Student: How does a small helical binder cover a surface of greasy, aromatic side chains while also accommodating the charged ones among them? That is the problem posed by this site on a GST C-terminal domain-containing protein from Musa.

The target sequence is: FNECGSRLCDLKGEEQAAAKEEFIGILKLLEGELGDKKYFGGDAFGFVDIVLVPSVSWFYSYENCAGFKMEEAAPKLVAWGKRCMERESVAKTLSDPHKVYEFVDRLRKRSGVE

The starting minibinder, 65 residues long, is: SEEEVEEDKRVLEQLQRNAAFSRRILEEVAKSSSDPRLIRRIQRLLDFTESPLQSLVSLFQRLNN

This is the structural model for those sequences.
């Protein structure tokens, strides 16, 4: 079933570590595509940026679930995310990463009660 | 609390809209350009954001039915 992202938050031990390594690997590949550009579209905010920018809402949750820092794993993507969030159209559309984690954490706690 | 449930619903709906929009735009990017390797990398990242979302949708519905 749906193993990739659930593996970061729902798994433990070796399986979570494997998901974490896979995720960080993807982040580093995307960092390579970004290079020294302002956006994936170059100087302009393009369609690849539009596709990817909602992922920024999940970064804080993944840090807390899998125990790593995005700034350490993918500093260029963190900087890119901040640049994107400075755009009003992006900021109005994206969920606040901290509110996403509060939601994730709240549901996770409620599901653990039997 | 009812306020927490309403806030959670708002967050969930926004995440769902954004995920659907990203997939729709990715289809257009895949048609018009692009390095198939870049498209696959983007797809893999989106899977990481959509997987927990699907689980949380199911859980939210179960807890609030």

Tutor: It lays two helices across the site, pairing hydrophobic packing with hydrogen bonds and salt bridges. All structures and outcomes here are computed rather than measured, with each mutation's effect inferred from how a model rates the predicted interface. Each variant is built on the running best and compared with it.

Student: What happens on changing the binder's aspartate 47 to asparagine and phenylalanine 48 to histidine?

Tutor: Predicted affinity falls. Phe48 lies against target Cys4, Gly5, Leu8, Glu22, Phe23 and Ile26, whereas the smaller, more polar histidine packs only against Phe23 and Ile26. Binder position 47 hardly engages the target either way, so lost packing at 48 is the likelier cause.

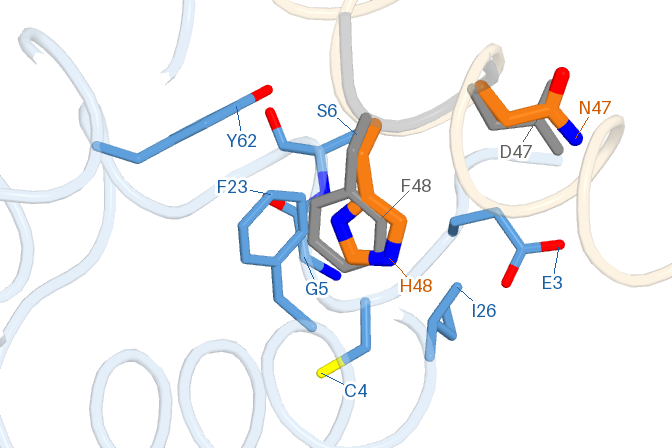
Phenylalanine 48 to histidine and aspartate 47 to asparagine, with old side chains gray, new ones orange, and target residues including Phe23, Ile26 and Tyr62 blue. Only one of the repeated predictions is pictured each time, with dashes for its possible hydrogen bonds; the description keeps to bonds found in a majority of the models.

Student: And glutamine 14 to histidine with phenylalanine 48 to leucine?

Tutor: That is a far poorer predicted binder. His14 preserves the hydrogen bonds to target Thr93 and Ser95, but Leu48 gives up much of the ring's packing and the backbone hydrogen bond to target Tyr62. This suggests that hydrophobicity alone is insufficient at 48, though neither mutation is isolated.

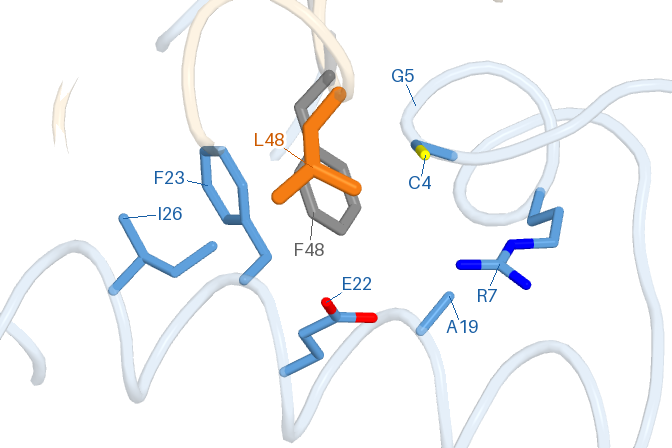
Phenylalanine 48 to leucine, with target Cys4, Glu22, Phe23 and Ile26.

Student: What about leucine 12 to phenylalanine with leucine 45 to tyrosine?

Tutor: The pair is expected to hurt badly. Leu12 originally touches target Phe103, and Leu45 sits among target Phe23, Leu30 and Ser55. With both enlarged, the model cannot place the binder reliably, leaving no new contacts to explain the loss.

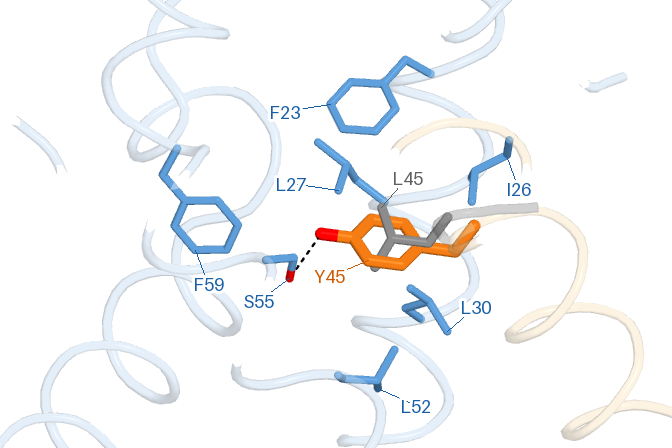
Leucine 45 to tyrosine, with target Phe23, Leu30 and Ser55.

Student: How does leucine 15 to tyrosine fare?

Tutor: Predicted affinity falls sharply. Leu15, in the first helix, rests against target Trp58 and Val100, and with tyrosine there is no trustworthy arrangement of the complex. Perhaps this hydrophobic spot cannot accommodate the larger ring or its hydroxyl.

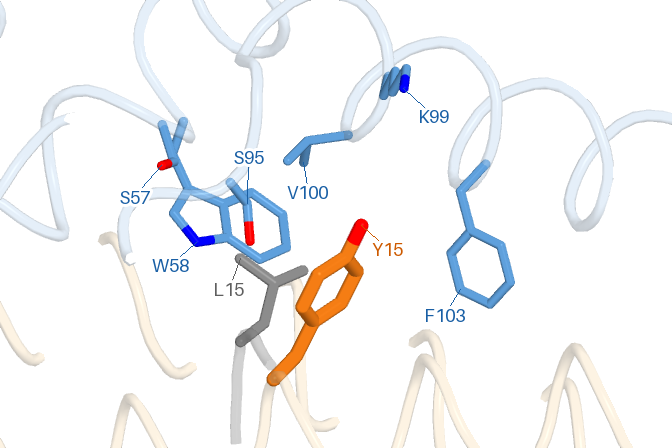
Leucine 15 to tyrosine, with target Trp58, Val100 and Phe103.

Student: And phenylalanine 21 to tyrosine?

Tutor: It is predicted to be neutral. Either ring meets target Ile50, and the hydroxyl finds no partner. The starting design remains the running best.

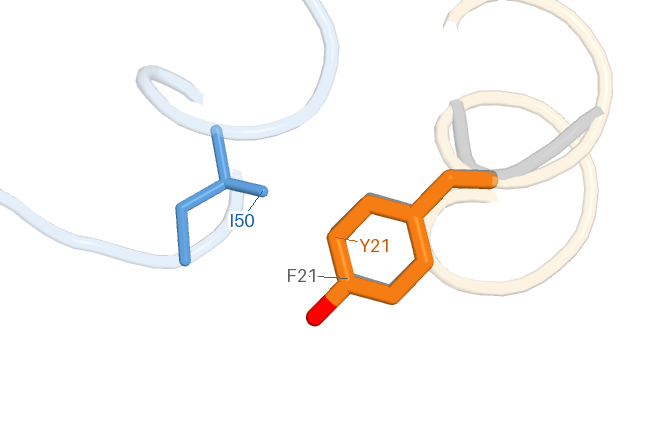
Phenylalanine 21 to tyrosine, with target Ile50.

Student: What comes of valine 29 to alanine with leucine 59 to asparagine?

Tutor: The variant is less likely to bind, by the model. Ala29 still reaches target Phe47. Leu59, however, packs against target Leu107 and Ser111, while asparagine only grazes target Asn2 and Leu107. Trading hydrophobic contact for a polar amide plausibly contributes.

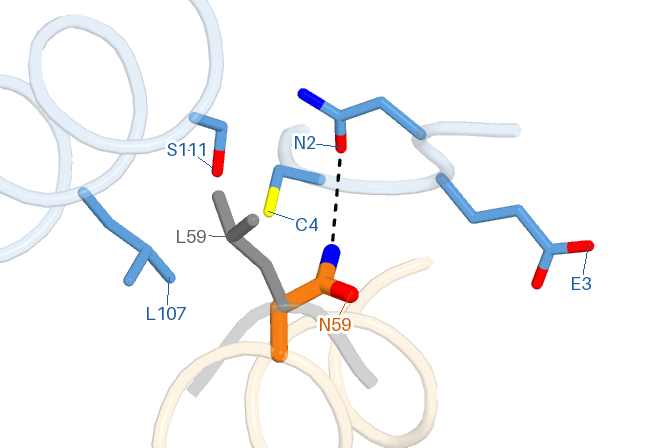
Leucine 59 to asparagine, with target Asn2, Leu107 and Ser111.

Student: What about glutamate 4 to lysine with aspartate 35 to asparagine?

Tutor: Predicted affinity rises, and both mutations enter the running best. In the binder's loop, Asp35 sits near the similarly negative target Glu33, and neutral asparagine replaces that repulsion with a hydrogen bond. Lys4 does the reverse, exchanging a salt bridge to target Arg106 for neighbouring positive charges. The loop change looks the more helpful, but the two are not separated.

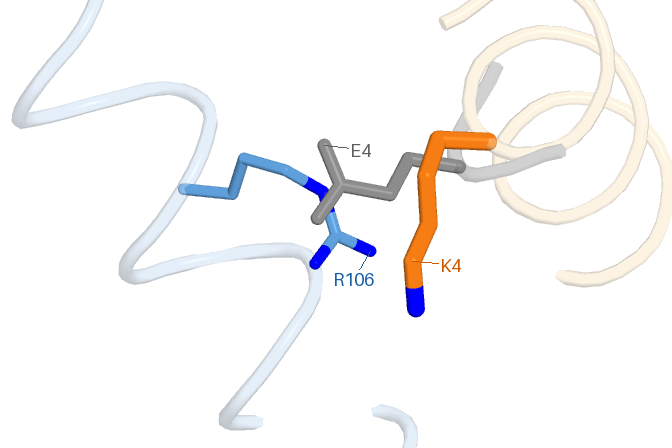
Glutamate 4 to lysine, with target Arg106.

Student: And leucine 12 to isoleucine?

Tutor: Predicted binding is about the same, so leucine stays. Both isomers contact target Phe103, which apparently tolerates either branching pattern.

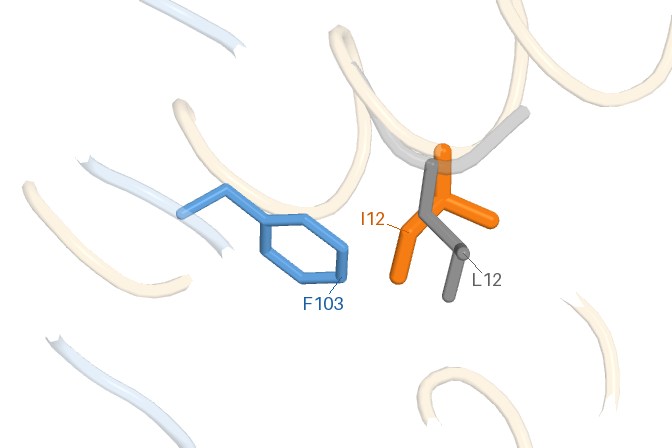
Leucine 12 to isoleucine, with target Phe103.

Student: How about asparagine 18 to serine with threonine 49 to isoleucine?

Tutor: Together they are predicted to be deleterious. The shorter Ser18 still touches target Pro54 but loses the hydrogen bond to the target's Thr93 backbone. Ile49 packs against target Ser55 and Trp58 but lacks threonine's hydroxyl, which bonds to target Tyr62. Either missing bond could matter.

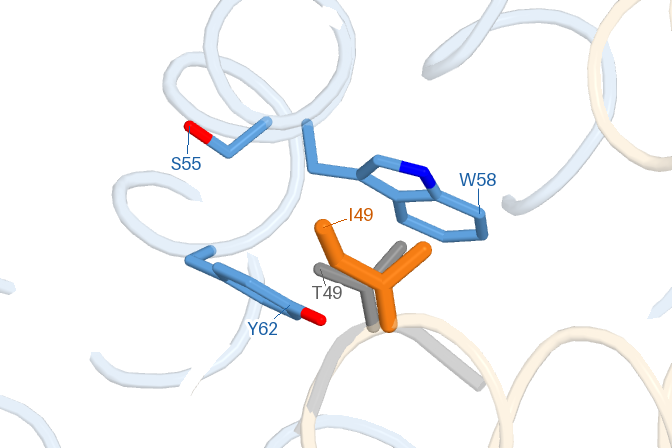
Threonine 49 to isoleucine, with target Ser55, Trp58 and Tyr62.

Student: What does valine 11 to threonine do?

Tutor: It leaves predicted affinity essentially unchanged and is not kept. Threonine has nearly valine's shape and maintains the contact with target Phe103, so some polarity seems acceptable here.

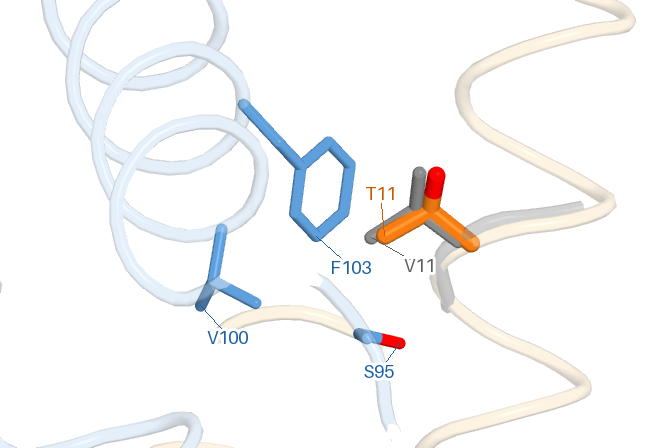
Valine 11 to threonine, with target Ser95, Val100 and Phe103.

Student: And phenylalanine 21 to alanine with serine 55 to histidine?

Tutor: This is a better predicted binder and becomes the running best. Ala21 lets go of target Ile50, suggesting that the ring is dispensable. In the second helix, Ser55's hydrogen bond to target Asp10 gives way to a histidine that both bonds to and lies against target Arg7. That larger footprint may help, although the gain belongs to the pair.

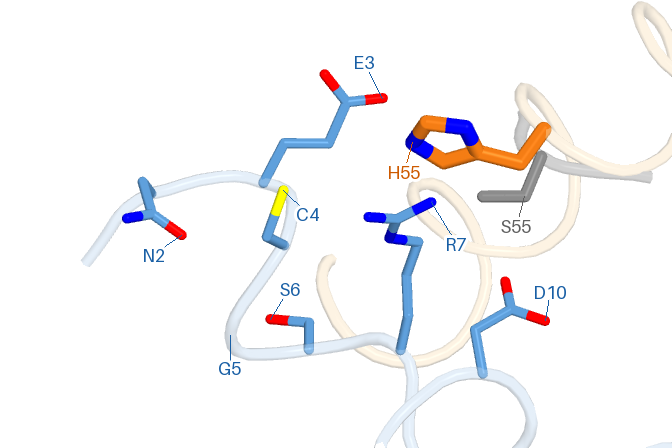
Serine 55 to histidine, with target Arg7 and Asp10.

Student: What about leucine 38 to glutamate with leucine 56 to methionine?

Tutor: Predicted affinity drops steeply. Leu38 leans on target Glu33, whereas glutamate makes no lasting contact, possibly because the acids repel. Met56 retains target Trp58, Phe103 and Leu107 and adds Val104. The whole binder also shifts, and its Arg44 loses a salt bridge to target Glu22, so the damage may extend beyond either position.

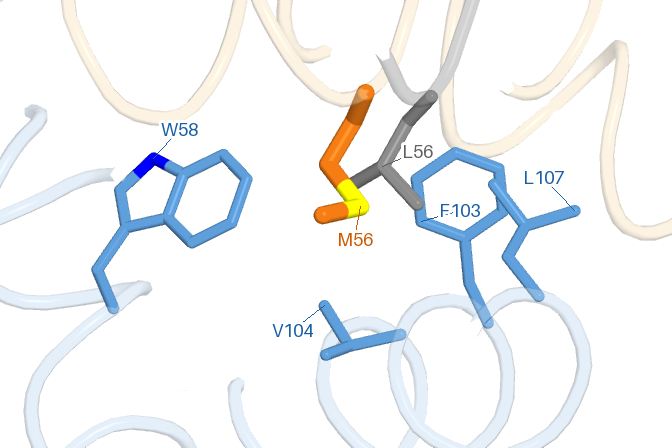
Leucine 56 to methionine, with target Trp58, Phe103, Val104 and Leu107.

Student: How does glutamate 7 to tryptophan turn out?

Tutor: It is expected to hurt. Glu7 forms a salt bridge with target Lys99, despite lying near target Glu102. Tryptophan spreads over both and target Arg106, but packing on this charged patch apparently fails to replace the ion pair. Binder His55 also loses its hydrogen bond to target Arg7.

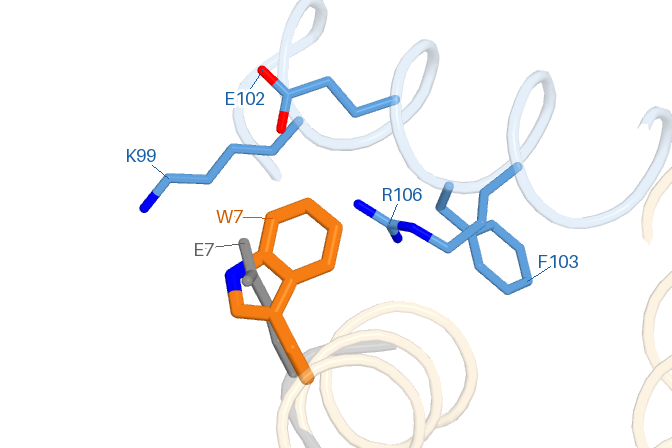
Glutamate 7 to tryptophan, with target Lys99, Glu102 and Arg106.

Student: And arginine 37 to histidine?

Tutor: The prediction is neutral, and arginine stays. Neither side chain engages the target consistently, so there is probably little to gain or lose.

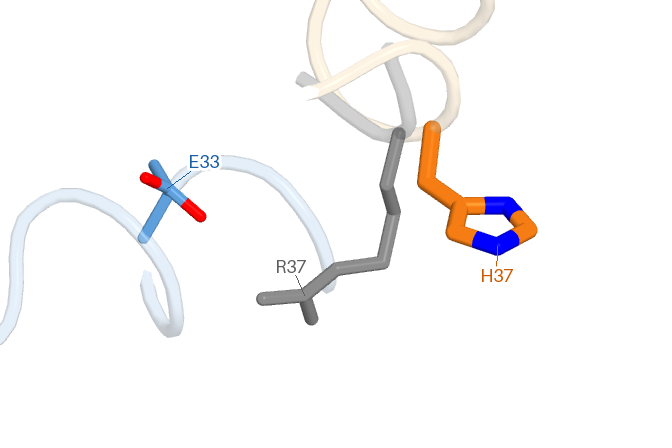
Arginine 37 to histidine, with target Glu33.

Student: What follows from leucine 38 to alanine with leucine 63 to isoleucine?

Tutor: The result is a poorer predicted binder. Alanine only brushes target Glu33, where leucine packs. Near the binder's end, Ile63 touches target Leu107, Arg110 and Ser111, but the backbone hydrogen bond to Arg110 disappears. Either loss might outweigh the added contacts.

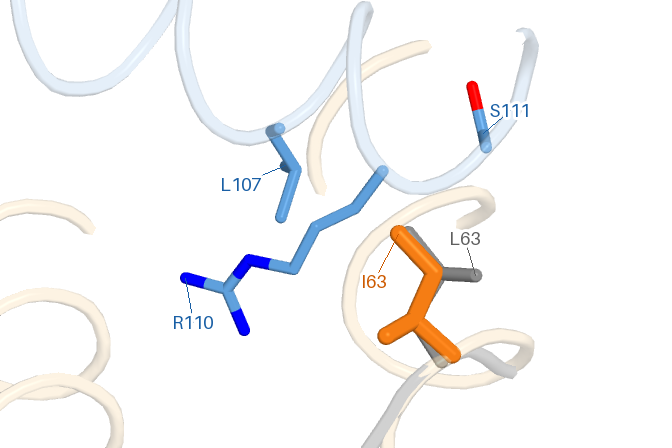
Leucine 63 to isoleucine, with target Leu107, Arg110 and Ser111.

Student: What about proline 52 to tyrosine?

Tutor: It is predicted to be beneficial and joins the running best. Proline touches target Arg7 and Trp58. Tyrosine keeps Trp58, reaches target Gly5, Ser6, Cys9, Asp10 and Val104, and hydrogen-bonds to Asp10. The ring seems to fill available space while offering a polar group to the acid. Removing a proline may also steady the second helix.

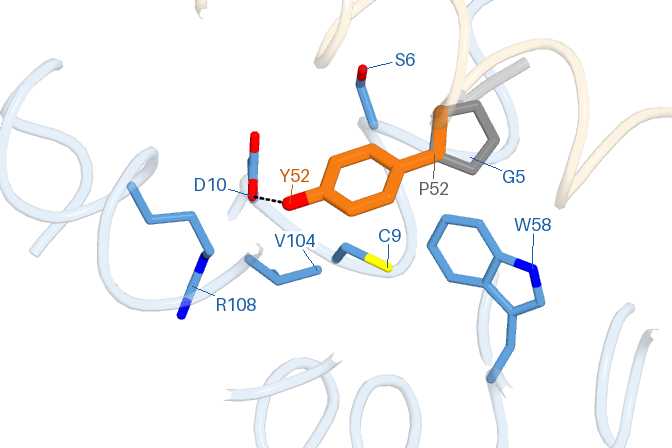
Proline 52 to tyrosine, with target Cys9, Asp10, Trp58 and Val104.

Student: And leucine 53 to tyrosine with phenylalanine 60 to histidine?

Tutor: By the model, binding becomes less likely. Tyr53 still meets target Trp58, and His60 keeps target Leu107 while adding Phe103, which binder Val11 no longer touches. These contacts don't clearly explain the decline.

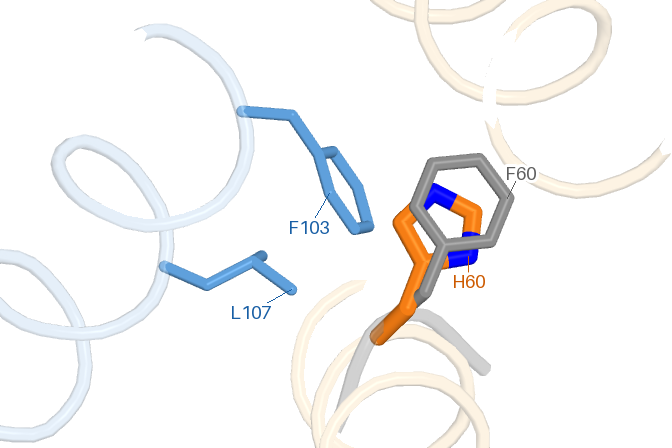
Phenylalanine 60 to histidine, with target Phe103 and Leu107.

Student: How about leucine 45 to phenylalanine with leucine 56 to phenylalanine?

Tutor: Predicted affinity holds roughly level, so both leucines stay. Phe45 adds target Leu27, Leu30, Leu52 and Ser55, and Phe56 adds target Cys9, Val104 and Arg108. Meanwhile, binder Arg44 loses its salt bridge to target Glu22, and binder Thr49 leaves target Trp58. The gains and losses may cancel.

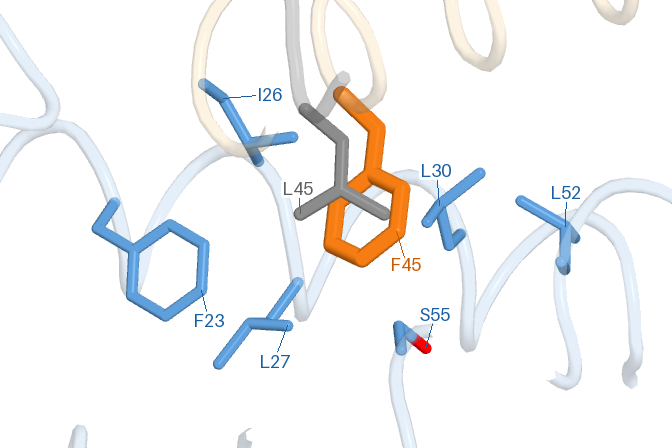
Leucine 45 to phenylalanine, with target Phe23, Ile26, Leu27, Leu30, Leu52 and Ser55.

Student: And leucine 45 to tyrosine with leucine 56 to isoleucine?

Tutor: That combination is expected to hurt. Tyr45 reaches beyond target Phe23 and Ile26 to the neighbouring leucines and hydrogen-bonds to target Ser55, while Ile56 swaps target Leu107 for Val104. In the first helix, binder Val11 and Gln14 lose packing. Accommodating the pair may loosen the fit elsewhere.

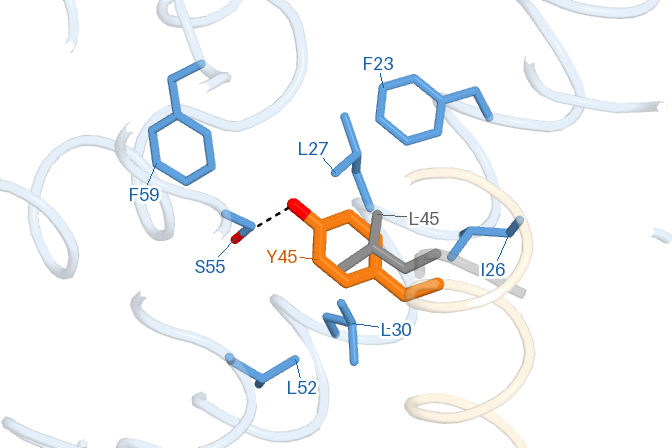
Leucine 45 to tyrosine, with target Phe23, Ile26, Leu52 and Ser55.

Student: Which design is best overall?

Tutor: The one carrying glutamate 4 to lysine, phenylalanine 21 to alanine, aspartate 35 to asparagine, proline 52 to tyrosine and serine 55 to histidine. It is a far better predicted binder than the start, with a confidently modelled interface.

Its sequence is: SEEKVEEDKRVLEQLQRNAAASRRILEEVAKSSSNPRLIRRIQRLLDFTESYLQHLVSLFQRLNN

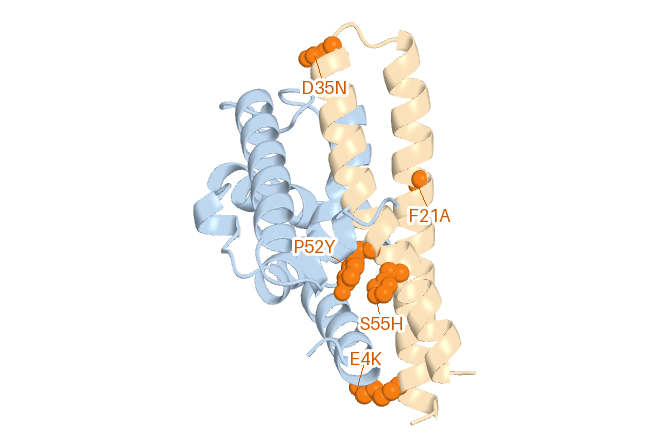
The whole final complex, with the target pale blue, the binder pale orange and side chains that differ from the start as orange spheres.

Student: So what does this target want from a binder?

Tutor: The predictions favor a fitted hydrophobic core. Binder Phe48 and Leu45 cover target Phe23 and Ile26. Binder Leu15, Leu53 and Leu56 gather around target Trp58, and binder Leu59 and Phe60 cover target Leu107. Tyrosine at 52, combining broad packing with a hydrogen bond to target Asp10, is the only gain traced to a single mutation.

Around that core, they favor hydrogen-bonding side chains at binder positions 18 and 49, glutamate over tryptophan at 7, and leucine at 38. Neutral Asn35 and His55 are favored too, although in the final model Asn35 has no steady contact and His55 bonds to target Asp10. Apart from position 7, that evidence comes from paired mutations. Binder positions 11, 12 and 37 tolerate modest substitutions, and 21 needs no ring.

The predictions disfavor tyrosine at binder position 15, along with variants that shrink Phe48, put tyrosine at 45, make 59 or 60 polar, or place an acid beside target Glu33. Extra bulk seems worthwhile only where it fits without costing too much of the surrounding interface.